Researcher: An aspartate stands out at this site, at the end of a largely hydrophobic helix face beside a strand and loops. It belongs to our target, an ACT domain-containing protein from Verrucomicrobiota.

The target sequence is: MAVASTTEKLNSPQVRQFSVFLQNKVGALLEIVRLLDENNIIVLALSIAESYESAISRIIVSDPDRTQELFLENGIPHSSCDLMVVELADGPGDLSKLLAALLMAEVNVHFSYPLLVRPRGRAVLALHVDDIECATSVLLGESFKLLTQGDLSR

The starting 67-residue minibinder is: SSRLEREKEDLKEYMRDFLRAVYPGFDEEVFEEFWEEEREEIVEIFREMPDRVEHKALLKYLEFLER

Here is the predicted structure of the unmutated complex.
Amino acid sequence: MAVASTTEKLNSPQVRQFSVFLQNKVGALLEIVRLLDENNIIVLALSIAESYESAISRIIVSDPDRTQELFLENGIPHSSCDLMVVELADGPGDLSKLLAALLMAEVNVHFSYPLLVRPRGRAVLALHVDDIECATSVLLGESFKLLTQGDLSR
Amino acid sequence: SSRLEREKEDLKEYMRDFLRAVYPGFDEEVFEEFWEEEREEIVEIFREMPDRVEHKALLKYLEFLER
């Protein structure tokens, strides 16, 4: 973390993900997306993990603080976590390089998914890892660009 | 008119790939019906609010599935 000591929050590349439990998959997802749309909040990423009769929707949004308020106000069961968002400058070669770097550093990736948007014209990947400080150091050392919540909210 | 039709086809393929990627229940036949009904509005959204088109298309697709 030596790179980000004075602006740790802004240079700590943590992006808020919400996990929303979907009991009625299509209907519950529609309610969430409609709620966000009505409040001018953009869904930047969506990944659905299914289990038995339910699903968990992982979402990244343009305004996480407001989204949390809306979820609480509307009684929407949810949790959140911080994850990394990494630019992939050029296709499959960058993905392989990213995965190799994390593997050599013994960083476990719990899950990953692409974002729906390309903030700088490049594909971006969300990563949830066990050791975000180690992952940050490794990926910055390999010259990857890590995006902040502020980068995504513009 | 021929240029407009090409733009609609390019956007259609983009939307197909997008919805297939984000929604596990994606069905090709349902998408074709969805596109037939919504393409004019989605094209308009793309032209007027290109940074919101994925979000708006997802909303419309989910609304279509609920019918």

Modeller: Every structure and binding outcome here is computed, and nothing is measured. That aspartate is target D37, which faces the binder's third helix. Swaps always refer to binder residues, and each mutant is compared with the parent sequence, the best design so far.

Researcher: Binder L58 rests on target L46, L59 lies across target V33, R34 and D37, and L65 grazes target V26. What does L58→K + L59→F + L65→K do?

Modeller: Predicted binding is sharply reduced, with no reliable placement on the target. Lysines probably suit these greasy surfaces poorly, though the swaps cannot be judged separately.

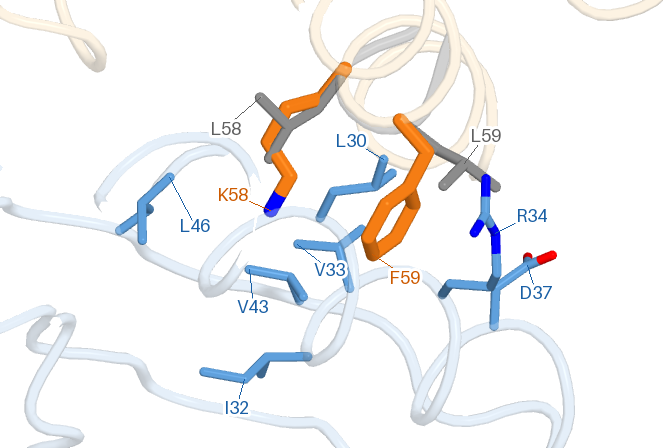
L59→F and L58→K overlaid on the parent's pose near target V33, D37 and L46, with old side chains gray, new ones orange and target residues blue. Each close-up shows one of several predicted models, with close polar atoms joined by dashes; a bond that most other predictions lack is treated as absent in the text.

Researcher: And V22→H + K56→R + L65→K? V22 contacts target L46 and L116, K56 forms a salt bridge with target D37, and L65 brushes target V26.

Modeller: That is computed to be very unfavorable, and the docking becomes uncertain. Arginine keeps the charge, so putting polar groups against hydrophobic residues is the likelier problem.

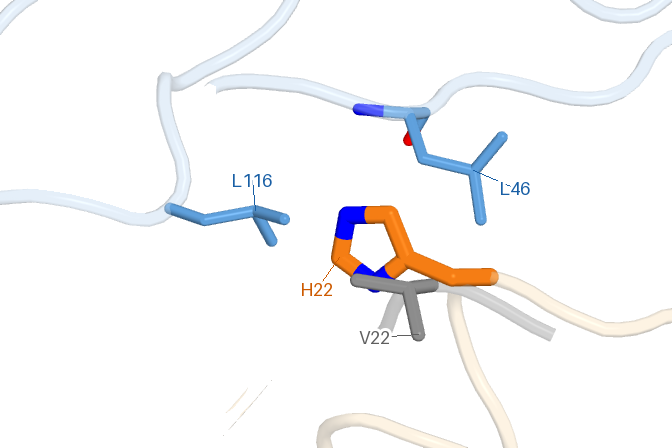
V22→H beside target L46 and L116.

Researcher: F18, in the first helix, leans on target L116. How does F18→M fare?

Modeller: Predicted affinity increases greatly, and this becomes the parent sequence. M18 still meets L116, while binder E54 gains contact with target V117. A flexible chain may fit this loop better than a rigid ring.

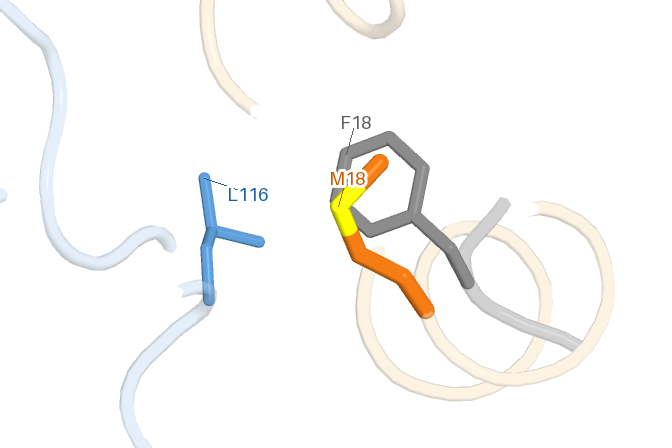
F18→M against target L116.

Researcher: What about L59→M + L62→V + L65→M + E66→F? L59 spans target V33, R34 and D37, and L62 covers target L29, L30 and V33. L65 skims target V26, while E66 contacts target V26 and L30 and hydrogen-bonds to the G27 backbone.

Modeller: It is expected to hurt badly, and no dependable complex emerges. All the new residues are hydrophobic, which suggests that shape matters too.

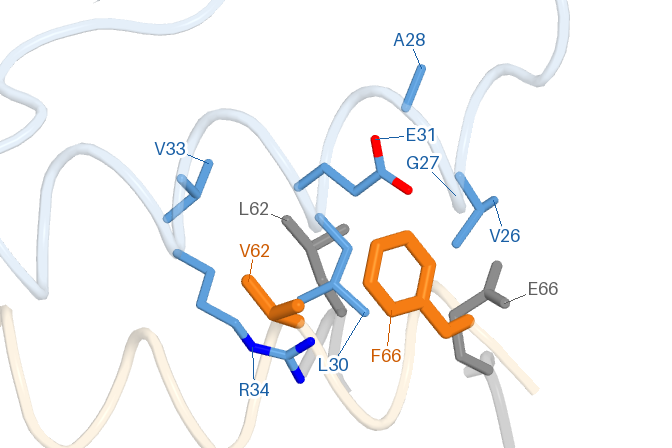
E66→F and L62→V overlaid on the parent's pose near target V26, L30 and V33.

Researcher: K8, in the first helix, has no lasting contact with the target. What happens with K8→R?

Modeller: Predicted binding is essentially unchanged. R8 also stays clear of the target and keeps the same charge. The parent retains K8.

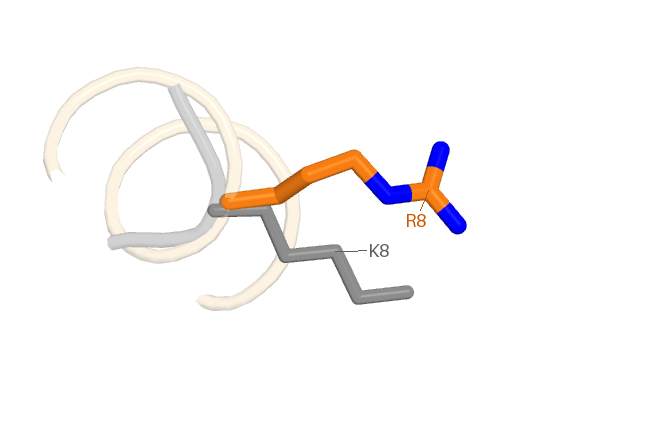
K8→R, with no target residue near enough to draw.

Researcher: Take L59→E alone, replacing the leucine over target V33, R34 and D37.

Modeller: Predicted affinity decreases steeply. E59 still touches V33 and forms a salt bridge with R34, but it brings negative charge close to D37. Binder H55 loses its hydrogen bond to D37, and binder E66 leaves target L30. The new bridge apparently cannot repay the repulsion and the loss of a hydrophobic side chain.

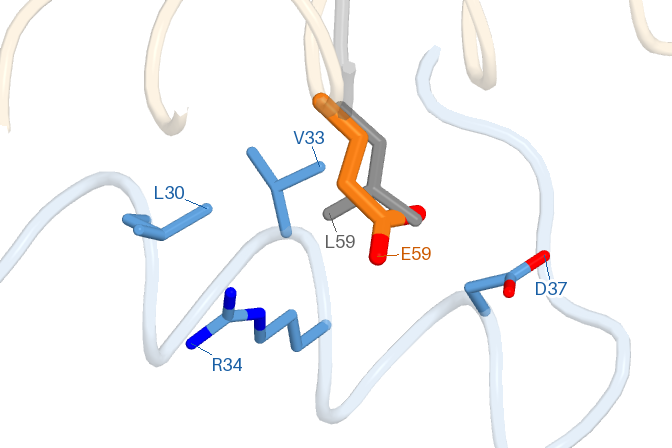
L59→E among target V33, R34 and D37.

Researcher: How about D51→N + R52→Q + E54→Q + L58→Q? D51 grazes target I42 and R52 rests on it. E54 meets target L116 and V117, and L58 meets target V43 and L46.

Modeller: The set is predicted to be severely damaging, leaving no trustworthy binding geometry. A polar glutamine at the hydrophobic position 58 is one plausible cause, but three charges vanish as well.

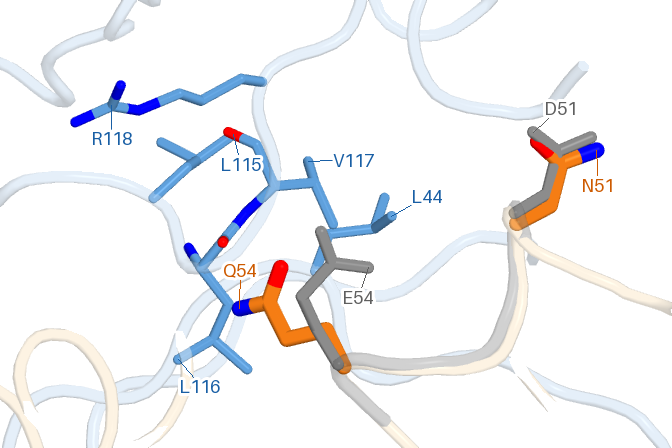
E54→Q and D51→N overlaid on the parent's pose near target L116, V117 and R118.

Researcher: Consider H55→K + L58→M + L59→H + E66→F. H55 touches target I42 and hydrogen-bonds to target D37 and the V43 backbone. L58 contacts target V43 and L46, L59 spans target V33, R34 and D37, and E66 lies by target V26, G27 and L30.

Modeller: Predicted binding is greatly reduced, and the binder's position is unresolved. Lysine may be unable to copy histidine's hydrogen-bond geometry, although the other swaps could contribute.

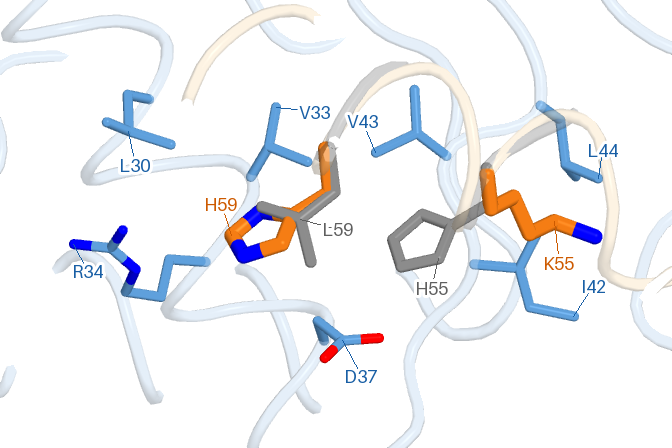
L59→H and H55→K overlaid on the parent's pose near target V33, D37 and V43.

Researcher: And M49→R + D51→W + E66→A? M49 has no stable target contact, D51 brushes target I42, and E66 contacts target V26, L30 and the G27 backbone.

Modeller: This is computed to be favorable, and all three swaps enter the parent sequence. R49 stays off the target, W51 only grazes I42, and A66 lightly touches V26 and L30, without the hydrogen bond. These contacts do not explain the gain.

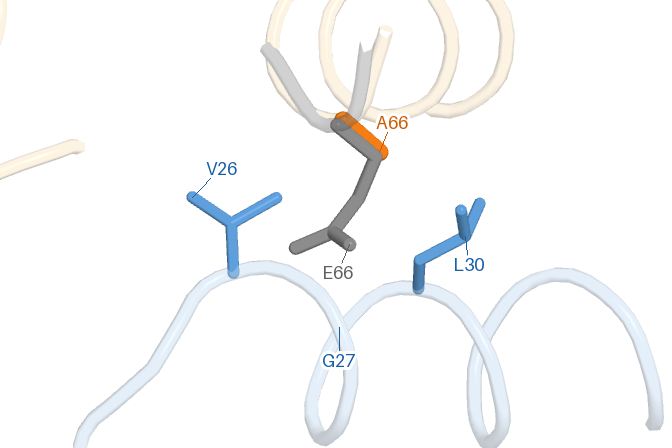
E66→A beside target V26, G27 and L30.

Researcher: What of Y23→F + R52→W + E63→V + L65→I? Y23 skims target V26, L65 rests on it, and R52 contacts target I42. E63 touches target L30 and forms a salt bridge with target R34.

Modeller: Predicted affinity decreases markedly, with no convincing arrangement of the pair. Valine and isoleucine branch near the backbone and may unsettle the helix, while tryptophan may crowd I42.

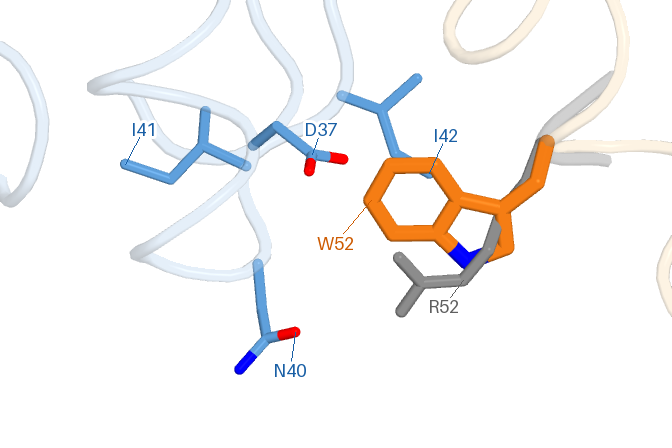
R52→W overlaid on the parent's pose near target D37 and I42.

Researcher: Now Y14→H + M18→I + Y23→F + K56→D. Y14 contacts target R118 and hydrogen-bonds to the target L116 backbone. M18 meets L116, Y23 grazes target V26, and K56 pairs with target D37.

Modeller: The combination is predicted to be advantageous and becomes the parent sequence. H14 keeps the R118 contact without the hydrogen bond, I18 stays on L116, and F23 reaches target I48. D56 sits near the like-charged D37, but binder R52 now supplies the salt bridge. Binder L58 picks up target V43, while V22 leaves L116. The new contacts may outweigh the losses, though no single swap can take the credit.

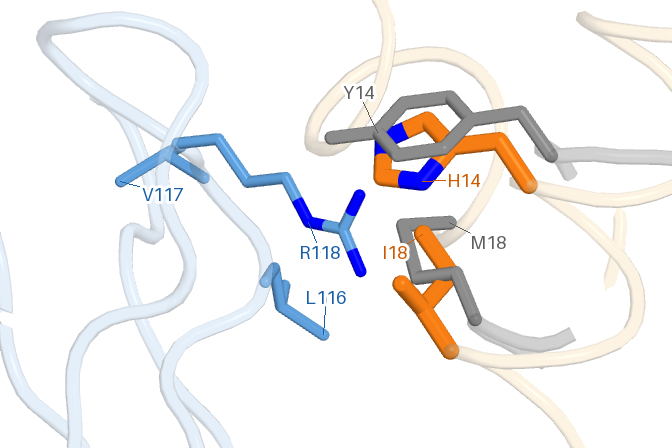
Y14→H and M18→I along target L116, V117 and R118.

Researcher: How does I18→V + W51→M + H55→R + A66→R compare? I18 contacts target L116, and H55 hydrogen-bonds to target D37 and the V43 backbone. W51 brushes target I42, and A66 brushes target V26 and L30.

Modeller: It is computed to be strongly unfavorable, and no credible pose remains. Arginine complements D37 in charge but, like lysine, may be too long for histidine's niche. The accompanying swaps leave that uncertain.

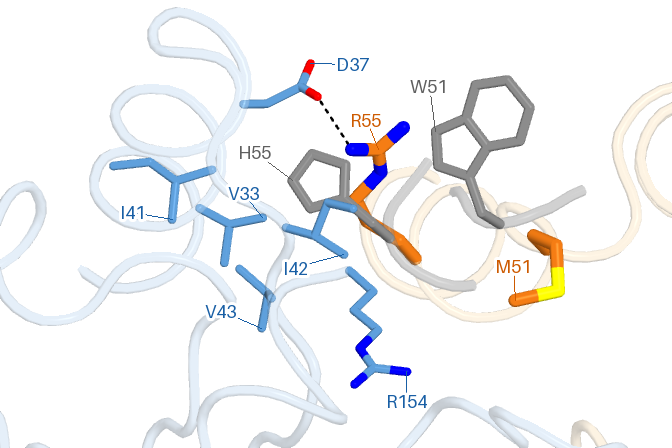
H55→R and W51→M near target D37, I42 and V43.

Researcher: And I18→F + W51→D + L59→I? The old residues touch target L116, graze target I42, and span target V33, R34 and D37, respectively.

Modeller: Predicted binding is much reduced. F18 still meets L116, D51 loses I42, and I59 misses R34. Binder E54 also leaves target V117, and L58 leaves target V43. Since the E54 contact appeared when F18 was first replaced, the ring may be partly responsible.

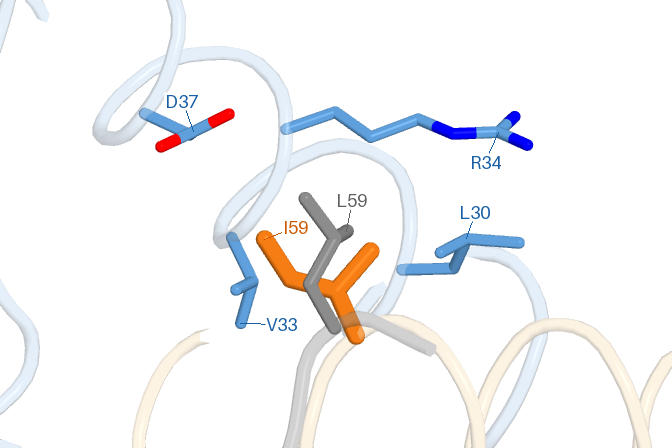
L59→I beside target V33, R34 and D37.

Researcher: What does L62→V + E63→L + A66→G give? L62 covers target L29, L30 and V33, E63 contacts target L30 and pairs with target R34, and A66 skims target V26 and L30.

Modeller: This is expected to hurt considerably. V62 falls short of V33, L63 keeps L30 but loses the salt bridge, and G66 only brushes V26. Binder L59 also loses R34. Thinner packing and a helix loosened by glycine are plausible reasons.

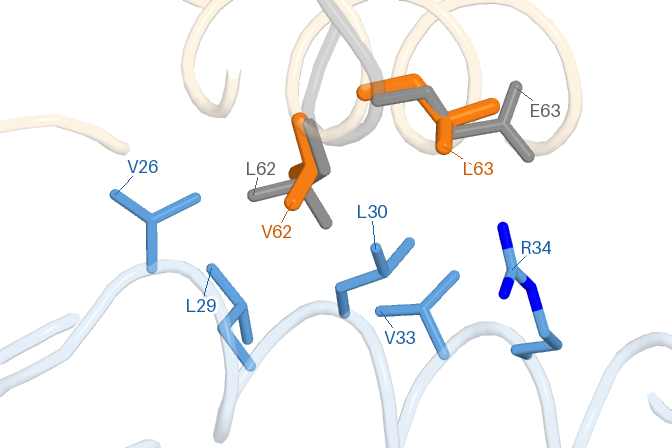
L62→V and E63→L facing target L29, L30, V33 and R34.

Researcher: Suppose we take L58→H + L62→H + E63→L. L58 sits on target V43 and L46, L62 on target L29, L30 and V33, and E63 by target L30 and R34.

Modeller: A large decrease in predicted affinity follows, and the binder finds no settled position. Polar histidine rings probably make poor substitutes for leucines in this hydrophobic center.

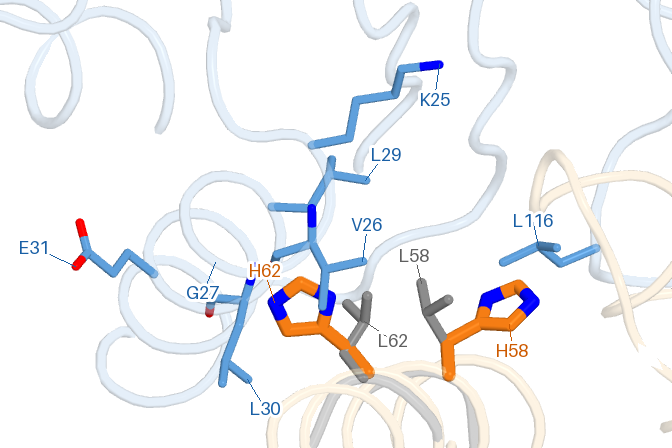
L58→H and L62→H overlaid on the parent's pose near target L29, L30 and L116.

Researcher: What about F23→T + P24→T + L62→T + L65→F? F23 and P24 contact target I48, L62 covers target L29, L30 and V33, and L65 meets target V26.

Modeller: It is predicted to be highly damaging, with the docking left in doubt. The threonines likely offer too little hydrophobic surface, and losing proline may relax the loop.

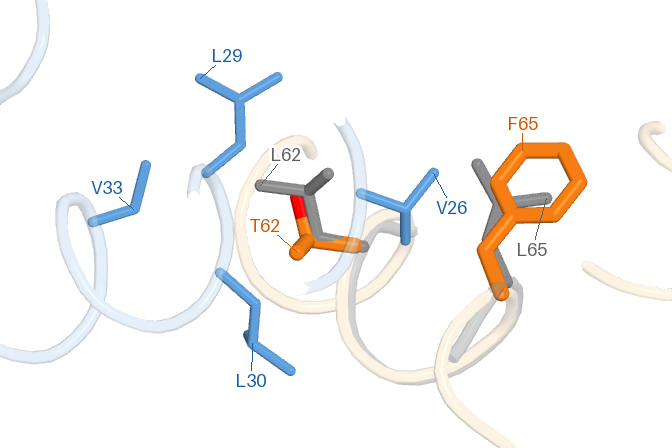
L62→T and L65→F overlaid on the parent's pose near target V26, L29, L30 and V33.

Researcher: E63 touches target L30 and pairs with target R34. What is the effect of E63→Y alone?

Modeller: The swap is predicted to be tolerated, with no clear gain, so the parent keeps E63. Y63 retains L30 but loses the salt bridge, and binder F23 gains target L29. Either the bridge contributes little or the altered packing offsets its loss.

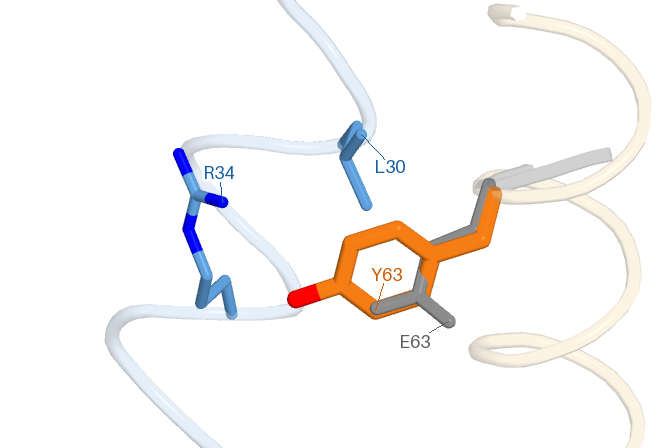
E63→Y near target L30 and R34.

Researcher: And F23→H + R52→K + L58→A? F23 contacts target I48, R52 pairs with target D37 and touches target I42, and L58 lies on target V43 and L46.

Modeller: Predicted binding is heavily reduced, and the binder shifts. H23 keeps I48, K52 loses its contacts, and A58 meets target L116 instead. Binder E54 gains a salt bridge with target R118, but H55 loses its D37 hydrogen bond and I18 leaves L116. Alanine may be too small to hold the helix in place.

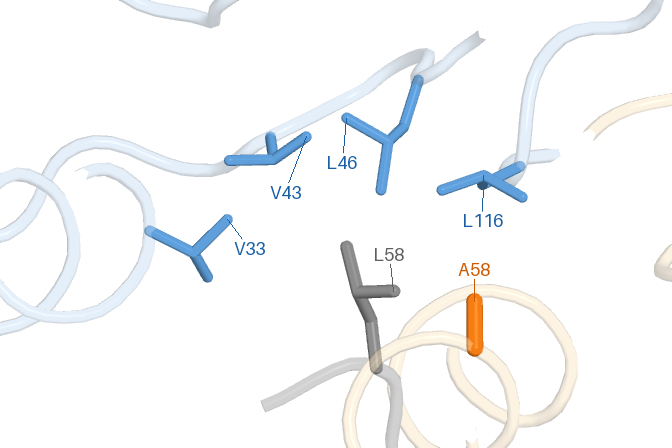
L58→A near target V43, L46 and L116.

Researcher: Which design comes out best overall?

Modeller: The one carrying Y14→H + F18→I + Y23→F + M49→R + D51→W + K56→D + E66→A. Its predicted binding is greatly improved over the start, and its modelled interface is confident.

Its sequence is: SSRLEREKEDLKEHMRDILRAVFPGFDEEVFEEFWEEEREEIVEIFRERPWRVEHDALLKYLEFLAR

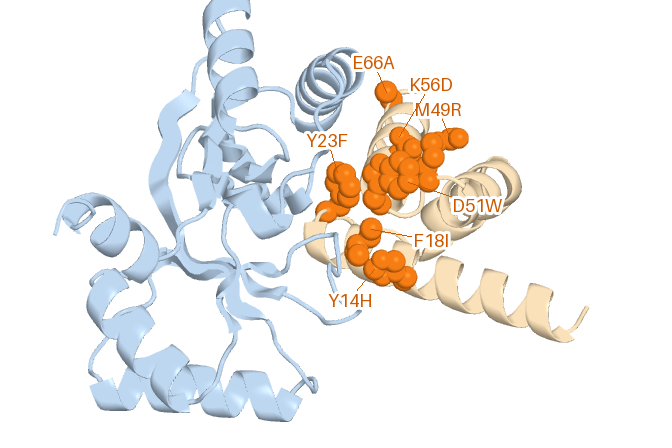
The final complex, with the target pale blue, the binder pale orange and side chains that differ from the start as orange spheres.

Researcher: So what does this target want from a binder?

Modeller: The predictions favor leucines at binder positions 58, 59 and 62, covering target L29, L30, V33, V43 and L46. Around target D37, they favor H55 for hydrogen bonds and R52 for a salt bridge. Binder V22, F23 and P24 extend the hydrophobic cover over target L46 and I48, and position 18 suits methionine or isoleucine against target L116. Position 63 accepts glutamate or tyrosine, and position 8 lysine or arginine.

They argue against phenylalanine at 18, glutamate at 59, and smaller or polar replacements for the central leucines. Only the first two were tested as single swaps, so the other preferences, including those for H55 and R52, remain inferences.